Interviewer: Which two proteins are we discussing?

Designer: The target is a BppU N-terminal domain-containing protein from an Acidobacteriota bacterium. The binder is a nanobody, a single antibody domain that reaches its target mostly through three loops, CDR1 to CDR3. Residues are numbered sequentially along each chain shown.

Target sequence: MPAGIYNFTCDQGATFERVIEITNYDDSIVDLSGKTGRMQVRKDIESASALIELTTENNRMTFDSNAGSITLLISAADTAALQFSGIYDLEVVSSDGTVDRVLQGIFDLDENVTT
Starting nanobody sequence: EVQLQASGGGLVQAGGSLRLSCAASGRTDSIYAMAWFRQAPGKEREFVTAISLVDNIKSYTDSVKGRFTISRDNAKNTVYLEMNSLKPEDTAVYYCATLVDNIGNDVFKAGNYDYWGQGTQVTVSS

Here is the predicted structure of the unmutated complex.
């Protein structure tokens, strides 16, 4: 199953919060139990480091196994520190090491005009 | 070129359920996403939920997660909003909207939506 194309707009200096539910073709909820997630935003595909990383381990990504949803959260302080738009993908990692790339797209930073 | 007909609103007691429908007609072959927004008196229109018709990815505002479910029929021209455990704070005019053309546009942003329905009133009494 190819990764879904899903673009985000992040307002610099504001809290970024998104709740996304990924379902199977039959509309059943994807099982997130026992899995971890990571999402890296990079300026471009060749960049050596991420502009920001969201993981189930750093409080920027939460799985809700009962609802089958993924919540993305970036604090206002962290969005204020971002300087560039980027590209991203989001991966779900199973306990056996299987990696599923479930989302990809643009992470567009809407920069503050006033500093 | 896309017309949207929203229906299913009404008066319901807190804790109750409603099902909204949004039927799209016209040039529906390029619809990327369909969404529900709502507007309470004196407030700005806010995002409630969306479904990407290309990828079947569903999105929700945090306050309705677990209570509202968006779905579509197999024809991709009608979406439904199942609203459960309704609260007085859910009282609003509910608008459906379509995002056409620009695949991958941010579905959370009202300004990205090209066509809007007239809305249907949902009133939740305590």
């Amino acid at each position: 199953m190819p990764a879904g194309i899903y673009n985000f707009t992040c307002d610099q200096g504001a809290t970024f919060e998104r709740v996304i539910e990924i379902t199977n073709y039959d509309d059943s909820i994807v099982d997130l139990s026992g899995k971890t997630g990571r999402m890296q935003v990079r300026k471009d595909i060749e960049s050596a480091s991420a502009l920001i990383e969201l993981t189930t381990e750093n409080n920027r990504m939460t799985f809700d196994s009962n609802a089958g949803s993924i919540t993305l959260l970036i604090s206002a302080a962290d969005t204020a520190a971002l300087q560039f738009s980027g590209i991203y993908d989001l991966e779900v990692v199973s306990s056996d090491g299987t990696v599923d790339r479930v989302l990809q797209g643009i992470f567009d930073l809407d920069e503050n005009v006033t500093t | 070129e896309v017309q949207l007909q929203a229906s299913g609103g009404g008066l319901v007691q807190a804790g109750g359920s409603l099902r909204l429908s949004c039927a799209a007609s016209g040039r529906t072959d390029s619809i990327y996403a369909m969404a529900w927004f709502r507007q309470a008196p004196g407030k700005e229109r806010e995002f409630v939920t969306a479904i990407s018709l290309v990828d079947n990815i569903k999105s929700y505002t945090d306050s309705v997660k677990g209570r509202f479910t968006i779905s579509r029929d197999n024809a991709k021209n009608t979406v439904y909003l199942e609203m459960n455990s309704l609260k007085p704070e859910d009282t609003a005019v509910y608008y459906c909207a379509t995002l056409v053309d620009n695949i991958g546009n941010d579905v959370f942003k009202a300004g990205n939506y090209d066509y809007w329905g007239q809305g249907t009133q949902v009133t939740v009494s305590s």

Interviewer: How does the starting design sit?

Designer: Mostly on CDR2, CDR3 and the framework just after CDR2. The backbones of the binder's Lys58 and Tyr60 pair with those of the target's Glu21 and Val19, along a strand. Binder Ile57 lies against target Gly4 and Tyr6. In CDR3, the backbone of Gly104 bonds to target Asn7, Asp106 forms a salt bridge with target Arg18, and Lys109 forms one with target Asp11. All of this is computed, not measured: structures come from a prediction model, and each effect from comparing the interface scores it gives two designs. Whether any of these designs really binds is unknown.

Interviewer: Start with F108L, in CDR3. What does the phenylalanine do in the template?

Designer: Phe108 rests against the target's Tyr6 and Arg18. The mutant is predicted to diminish binding, so the template stays as it is. The model doesn't settle on a pose it trusts, so leucine's contacts can't be read. Leucine is smaller and has no aromatic ring, so it may cover Tyr6 and Arg18 less well.

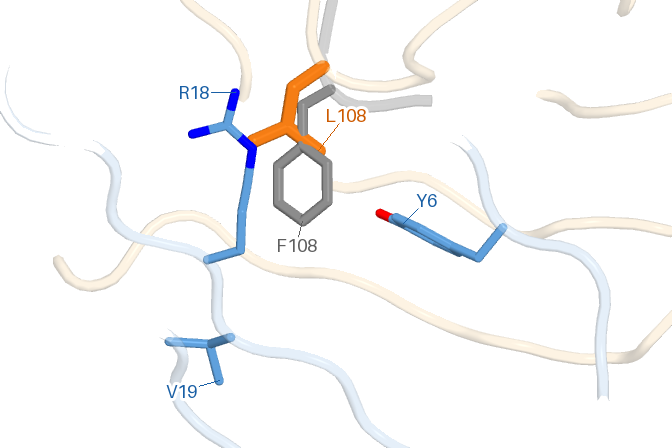
F108L in the nanobody, with the old side chain in gray, the new one in orange and the target's Tyr6, Arg18 and Val19 in blue. In every panel, a dashed line is a polar contact in that particular model; the discussion ignores those that don't recur across predictions.

Interviewer: Next is K58W, in the middle of CDR2. What is lost if lysine goes?

Designer: Lys58 pairs backbone to backbone with the target's Glu21, and its side chain lies along that same acidic residue. The mutant is expected to be a much weaker binder, and the template is kept. No reliable pose comes with it. A likely reason is that tryptophan is bulky and uncharged, so it can't offer Glu21 a positive charge.

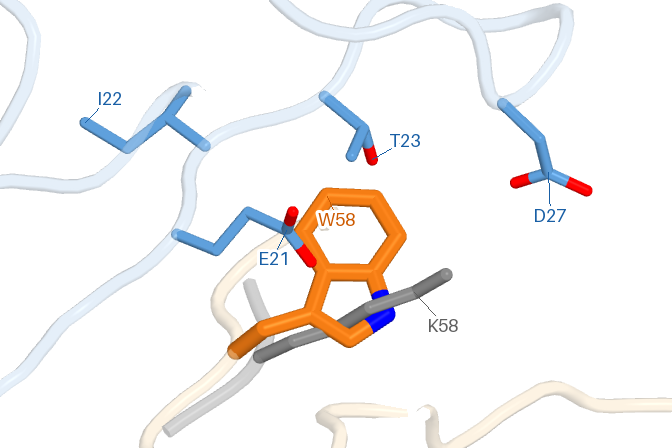
K58W laid onto the earlier design's pose, near the target's Glu21, Ile22, Thr23 and Asp27.

Interviewer: Then G104R, back in CDR3. Glycine has no side chain, so what does it contribute?

Designer: Its backbone does the work, pairing with the backbone of the target's Asn7 and making a further hydrogen bond to that residue. By the model, the mutant is about as likely to bind as the template, which therefore stays. Arg104 keeps one backbone hydrogen bond to Asn7, but its long side chain finds no steady partner. That may be why the added charge brings no gain here.

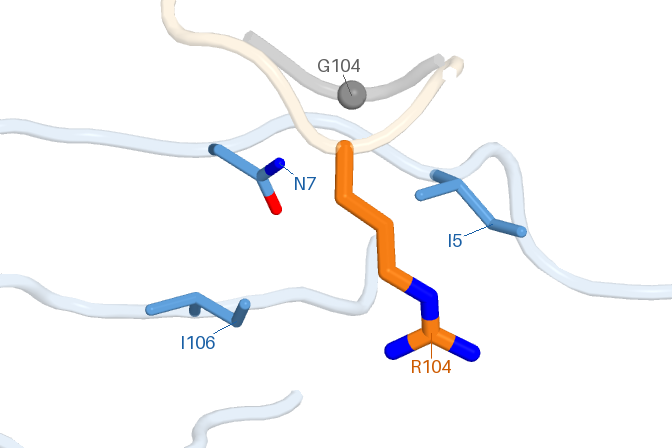
G104R in CDR3, with the target's Ile5, Asn7 and Ile106.

Interviewer: S52V is in CDR2. Does the serine touch the target?

Designer: Not steadily. The mutation is computed to be favorable, a plain gain, and this mutant becomes the template. Val52 now lies against the target's Tyr6. The likely reason is simple: a nonpolar side chain suits the face of an aromatic ring better than a small polar one does.

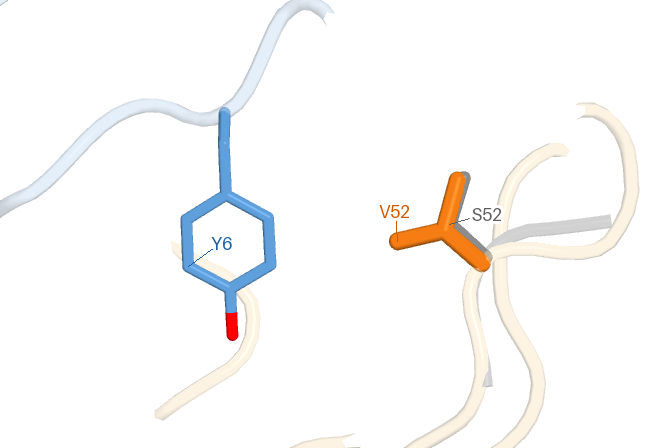
S52V in CDR2, beside the target's Tyr6.

Interviewer: With Val52 in place, the next mutation is N105S, in CDR3. What does Asn105 do?

Designer: It only grazes the target's Asn7. The mutant is predicted to leave binding essentially unchanged, and the template isn't replaced. Ser105 grazes Asn7 in the same way, while the neighboring Asp106 picks up a hydrogen bond to target Thr9. One small polar residue replaces another where little contact is made, so a flat result is unsurprising.

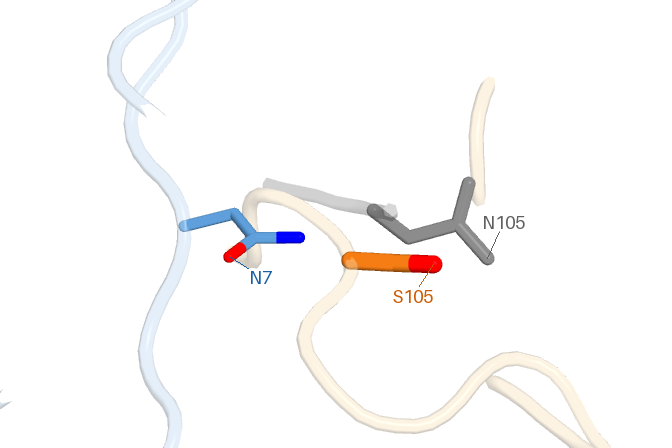
N105S in CDR3, near the target's Asn7.

Interviewer: Now four mutations at once: D55N, N56G and K58T in CDR2, with F108W in CDR3. What do the old residues hold?

Designer: Asp55 makes faint contact with the target's Gly4 and Ile5. Asn56 hydrogen-bonds to Thr23 and Asp27. Lys58 keeps its pairing with Glu21 and, in this template, also forms a salt bridge with Asp27. Phe108 rests against Arg18. The combined mutant is far less likely to bind, by the model, and it is dropped. With no dependable pose, the new contacts are unknown. The set removes the positive charge at 58 that faces two target acids, which may contribute, but nothing here separates the four mutations.

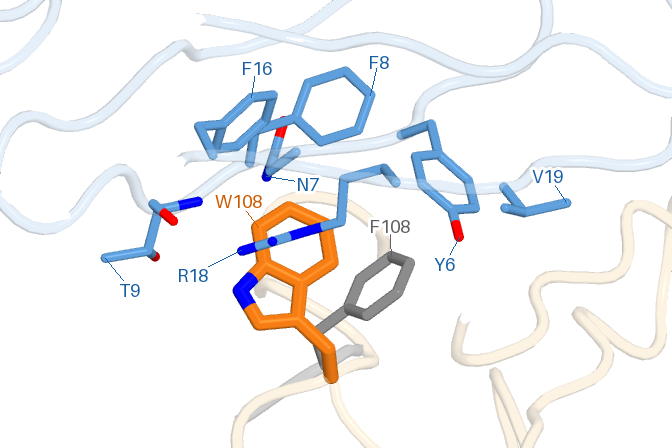
F108W, from the mutant that also carries D55N, N56G and K58T, laid onto the earlier design's pose near the target's Tyr6, Asn7, Phe8, Thr9, Phe16, Arg18 and Val19.

Interviewer: Position 108 again, alone this time: F108E. That swaps an aromatic ring for a negative charge. What is at stake?

Designer: The contact between Phe108 and the target's Arg18. The mutation is computed to be highly favorable, and the mutant is the new template. Glu108 still lies against Arg18 and adds a salt bridge to it. Opposite charges attract, so an acid facing an arginine is a sensible explanation for the large gain.

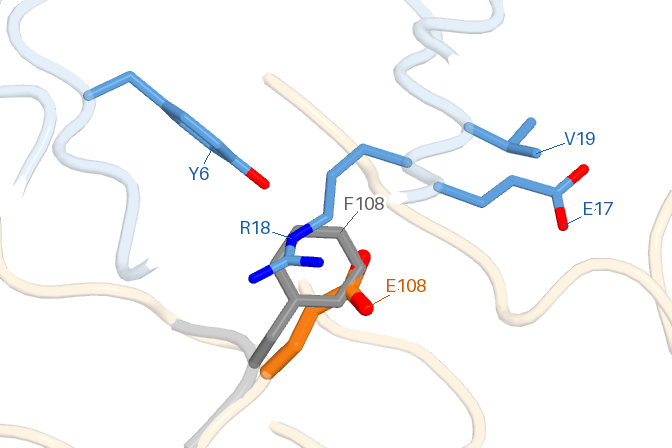
F108E in CDR3, with the target's Tyr6, Glu17, Arg18 and Val19.

Interviewer: So Glu108 is carried forward. Next door is V107T. What does Val107 touch?

Designer: The target's Tyr6, through nonpolar contact. The mutant is expected to be a weaker binder, so valine stays in the template. Thr107 makes a hydrogen bond to Tyr6 instead of lying against it. Apparently that bond doesn't repay the lost nonpolar contact.

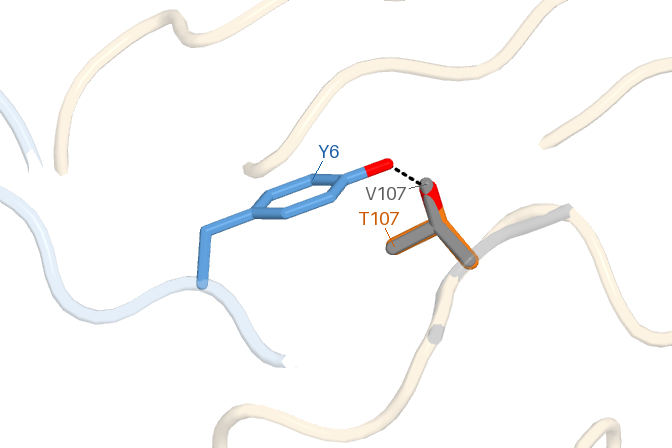
V107T in CDR3, beside the target's Tyr6.

Interviewer: The same kind of change comes up in CDR2, with I57T. What surrounds Ile57?

Designer: The target's Tyr6 and Leu103, both with nonpolar surface to offer. The mutation is predicted to diminish binding greatly, and the template holds. The model gives no pose worth reading for it. Threonine is smaller and more polar than isoleucine, so it probably fills this greasy spot poorly.

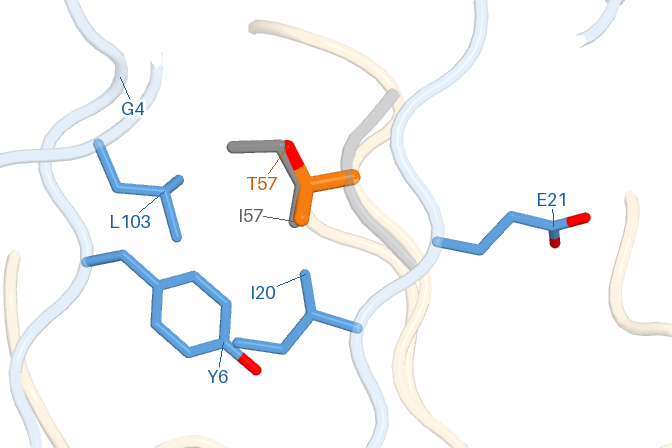
I57T laid onto the earlier design's pose, near the target's Gly4, Tyr6, Ile20, Glu21 and Leu103.

Interviewer: D106N changes little in size but removes a charge. What does Asp106 do in CDR3?

Designer: A good deal. It lies against the target's Phe8 and Thr9, its side chain hydrogen-bonds to the backbone of Thr9, and it forms a salt bridge with Arg18. By the model, the mutant is much less likely to bind, and the template remains. Asn106 shifts to rest against Asn7, with hydrogen bonds to Thr9 and the backbone of Phe8. Other binder residues gain contacts: Ser59 and Glu108 with target Tyr6, and Lys65 with target Glu17. But Asn56 loses its backbone bond to Thr23, and Lys58 loses its side-chain contacts with Glu21 and Asp27. The likeliest cause is the missing negative charge, since asparagine can't form the salt bridge with Arg18.

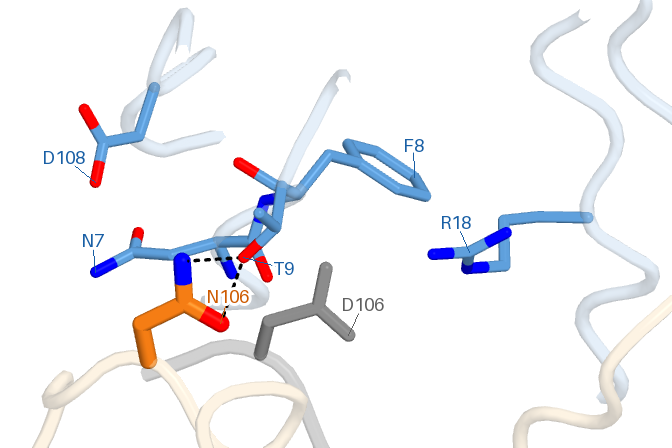
D106N in CDR3, with the target's Asn7, Phe8, Thr9, Arg18 and Asp108.

Interviewer: Back to position 108 with E108W. Could a large aromatic ring do as well as the glutamate?

Designer: Glu108 both lies against the target's Arg18 and pairs with its charge. The mutant is expected to be a far weaker binder, so glutamate stays. Trp108 still covers Arg18, but the salt bridge is gone. Asp106 gains a hydrogen bond to target Thr9, and binder Lys109 no longer sits close to the like-charged Arg18. Neither change makes up the difference, which suggests that charge matters more than bulk here.

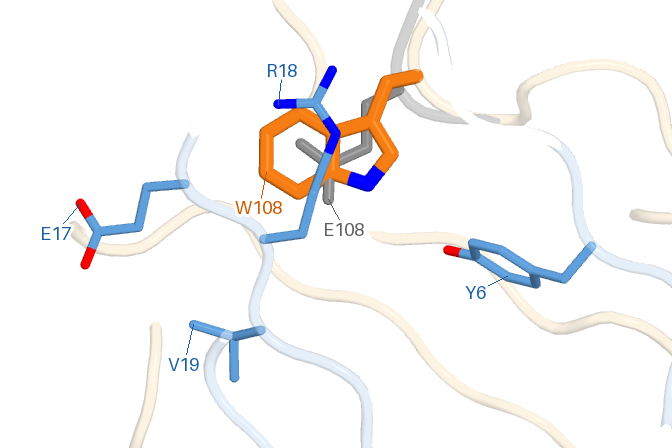
E108W in CDR3, with the target's Tyr6, Glu17, Arg18 and Val19.

Interviewer: And K109V, at the next position? Lysine seems to have a mixed role.

Designer: It does. Lys109 rests against the target's Thr9 and forms a salt bridge with Asp11, yet it sits near Arg18, which is also positive. The mutation is computed to be neutral, and the template is unchanged. Val109 only brushes Thr9. Perhaps losing the attraction to Asp11 is offset by losing the repulsion from Arg18.

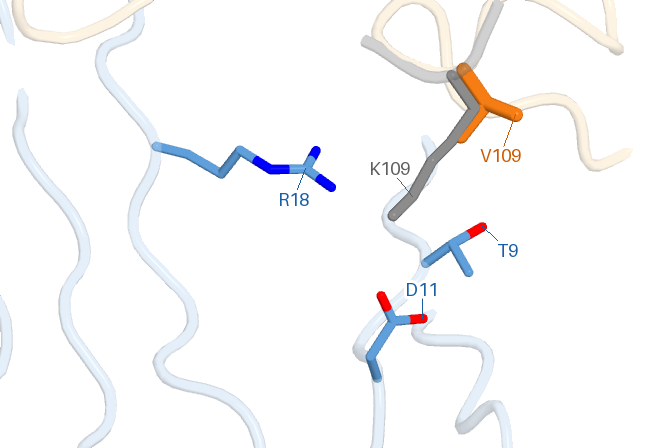
K109V in CDR3, with the target's Thr9, Asp11 and Arg18.

Interviewer: E108D keeps the charge and shortens the side chain. What should we watch?

Designer: The same two contacts with the target's Arg18: the surface contact and the salt bridge. The mutant is predicted to diminish binding by a wide margin, and the template stands. Yet Asp108 keeps both contacts, and binder Lys65 even gains a hydrogen bond to target Thr71. The listed contacts don't explain the loss. Aspartate is one carbon shorter, so reach may matter, but that is a guess.

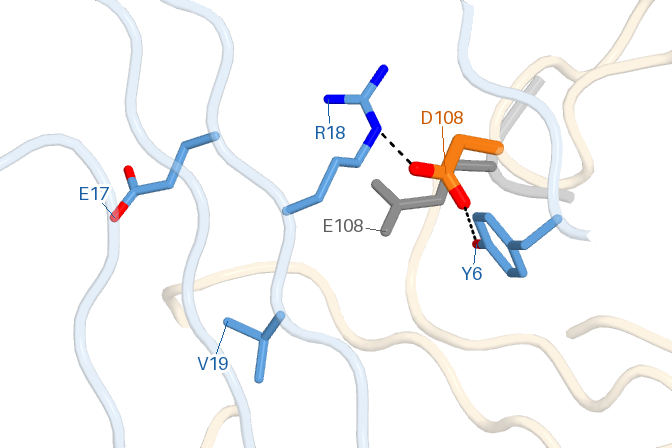
E108D in CDR3, with the target's Tyr6, Glu17, Arg18 and Val19.

Interviewer: Another group of four: K58R in CDR2, with N102G, G104R and N105K in CDR3. What are the old contacts?

Designer: Lys58 pairs with the target's Glu21, lies against it, and forms a salt bridge with Asp27. Asn102 has no steady contact. Gly104 bonds to Asn7 through its backbone, and Asn105 hydrogen-bonds to Asn7. Together the four are predicted to boost binding, plainly rather than hugely, and the mutant becomes the template. Arg58 keeps the old contacts and now forms salt bridges with both Glu21 and Asp27. Arg104 rests against Ile5 and keeps one backbone bond to Asn7. Gly102 and Lys105 touch nothing steadily. There are losses too: Tyr32 in CDR1 gives up a hydrogen bond to the backbone of Ile5, and Asn56 gives up its bonds to Thr23. The added salt bridge is a plausible source of the gain, but the four can't be separated.

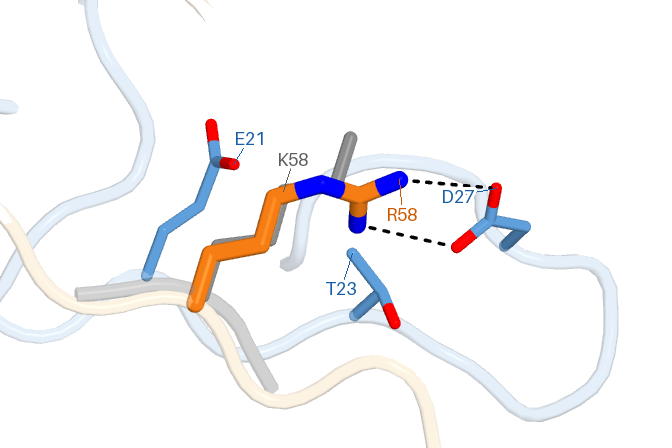
K58R, from the mutant that also carries N102G, G104R and N105K, with the target's Glu21, Thr23 and Asp27.

Interviewer: The next mutant reverses one of those: R58K, alongside N56R, R104L and K109E. What does the template have at these sites?

Designer: Asn56 hydrogen-bonds to the target's Asp27 and lies against it. Arg58 and Arg104 have the contacts just described, and Lys109 has its salt bridge with Asp11. The mutant is far less likely to bind, by the model, and isn't carried forward. Arg56 gains a salt bridge with Asp27 and rests against Tyr25, but Lys58 loses both of its own salt bridges. Leu104 turns to target Ile106 and drops the bond to Asn7. Glu109 now sits near Asp11, another acid, while binder Asp55 gains contacts with Gly4 and Ile5. The repulsion at 109 may hurt, though the blame can't be assigned among four mutations.

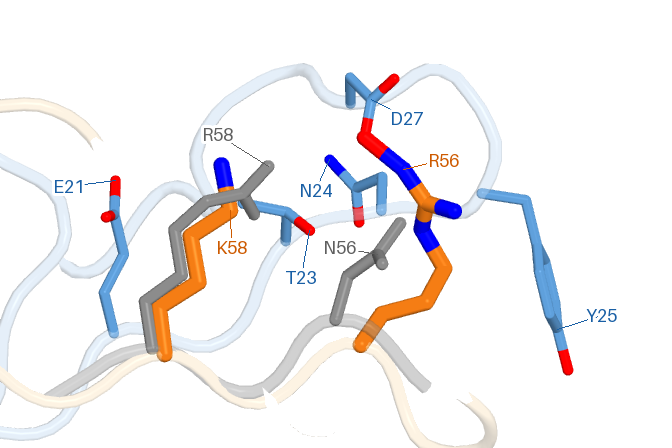
N56R and R58K, from the mutant that also carries R104L and K109E, with the target's Glu21, Thr23, Asn24, Tyr25 and Asp27.

Interviewer: R58H tests position 58 alone. Is histidine enough?

Designer: Arg58 pairs with the target's Glu21 along the backbone, lies against it, and bridges to both Glu21 and Asp27. The mutation is computed to be unfavorable, so arginine remains in the template. His58 keeps the backbone pairing and adds a hydrogen bond to Glu21, but has no salt bridges. Binder Asp55 and Ser59 gain contacts with the loop at Gly4 to Tyr6, while Arg104 loses its contacts with Ile5 and Asn7. Histidine is shorter and often uncharged, which probably leaves the two acids less well answered.

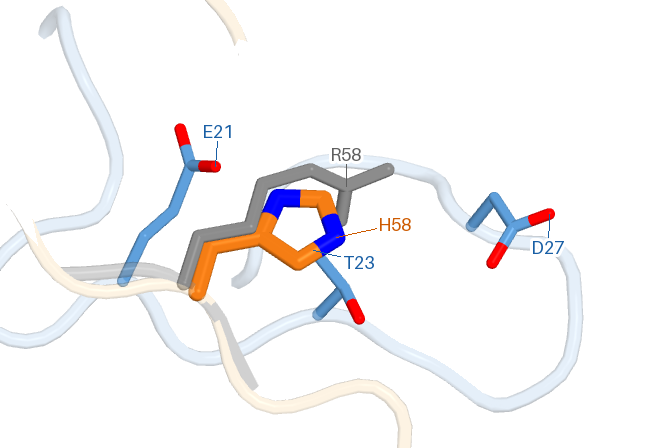
R58H in CDR2, with the target's Glu21, Thr23 and Asp27.

Interviewer: Now N56G with I103L, R104Y and E108W. What do these residues contribute?

Designer: Asn56 contacts the target's Asp27, Ile103 just grazes Asn7, Arg104 holds Ile5 and Asn7, and Glu108 bridges to Arg18. The mutant is expected to be a much weaker binder, and the template is retained. Gly56 has only slight contact with Glu21 and Thr23, and Leu103 has none that is steady. Tyr104 keeps the contacts arginine had. Trp108 covers Arg18 without the salt bridge. That lost charge pair is a likely contributor, since E108W alone also scores far lower, but the other mutations may add to the loss.

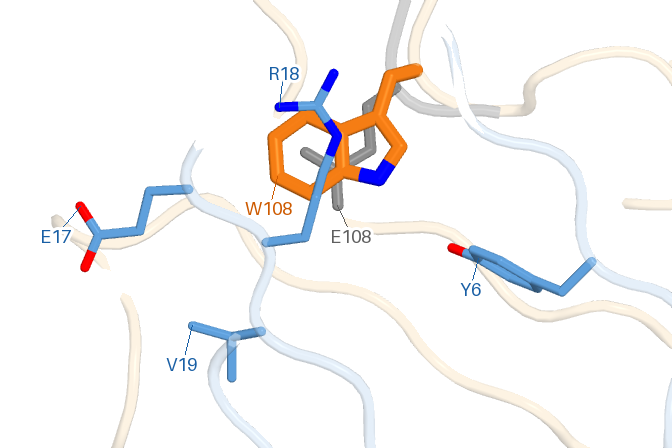
E108W, from the mutant that also carries N56G, I103L and R104Y, with the target's Tyr6, Glu17, Arg18 and Val19.

Interviewer: And Y32R in CDR1, with I103P, D106F and E108V in CDR3?

Designer: Tyr32 and Ile103 make only slight contact, with the target's Ile5 and Asn7. Asp106 and Glu108 both form salt bridges with Arg18, and Asp106 also holds Phe8 and Thr9. The mutant is predicted to diminish binding severely, so the template survives. There is no pose firm enough to read. Removing both acids that face Arg18 is a likely part of the problem, though the four mutations aren't separated.

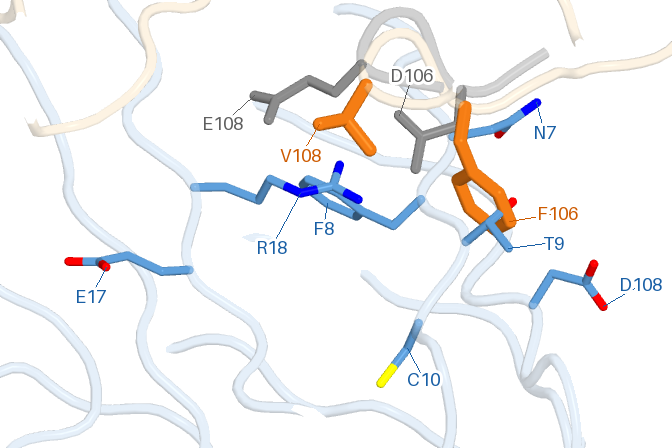
D106F and E108V, from the mutant that also carries Y32R and I103P, laid onto the earlier design's pose near the target's Asn7, Phe8, Thr9, Cys10, Glu17, Arg18 and Asp108.

Interviewer: Which design comes out on top overall?

Designer: The current template, which differs from the start by S52V, K58R, N102G, G104R, N105K and F108E. It is predicted to be a far stronger binder than the starting design.

Best design's sequence: EVQLQASGGGLVQAGGSLRLSCAASGRTDSIYAMAWFRQAPGKEREFVTAIVLVDNIRSYTDSVKGRFTISRDNAKNTVYLEMNSLKPEDTAVYYCATLVDGIRKDVEKAGNYDYWGQGTQVTVSS

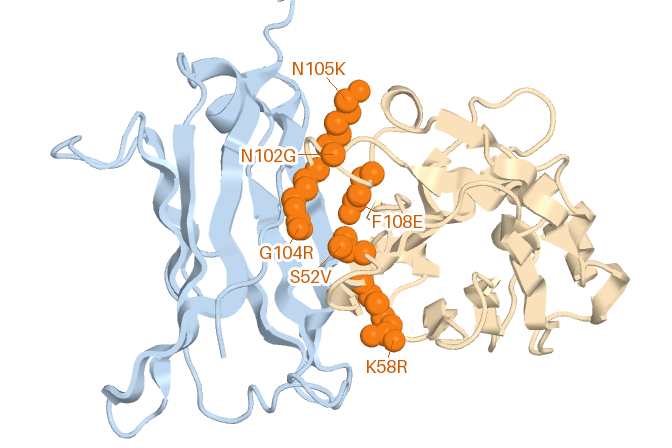
The whole final complex, with the target in pale blue, the nanobody in pale orange and the side chains that differ from the start as orange spheres.

Interviewer: What does this target want from a binder?

Designer: The predictions favor three things. First, acids facing the target's Arg18. Keep aspartate at 106, where even asparagine costs a lot, and glutamate at 108, where leucine, tryptophan and aspartate all do worse. Since aspartate keeps the salt bridge and still fails, charge alone isn't the whole story at 108.

Second, nonpolar side chains around the target's Tyr6: valine at 52, isoleucine at 57 and valine at 107. Threonine is unfavorable at both 57 and 107.

Third, a long, positive side chain at 58, facing the target's Glu21 and Asp27. Tryptophan and histidine each do worse there. Arginine looks better than lysine, but that rests only on mutants with several mutations.

Elsewhere the evidence is thinner. Position 105 tolerates serine, and position 104 tolerates arginine, whose benefit shows only in company. Position 109 accepts valine, while glutamate there, near the target's Asp11, appears only in a mutant that does badly. Asn56 is best left alone for now, since each mutant that changes it fares much worse, though always with other mutations alongside. Above all, avoid removing the charges that answer Arg18, Glu21 and Asp27, and avoid putting polar side chains against Tyr6.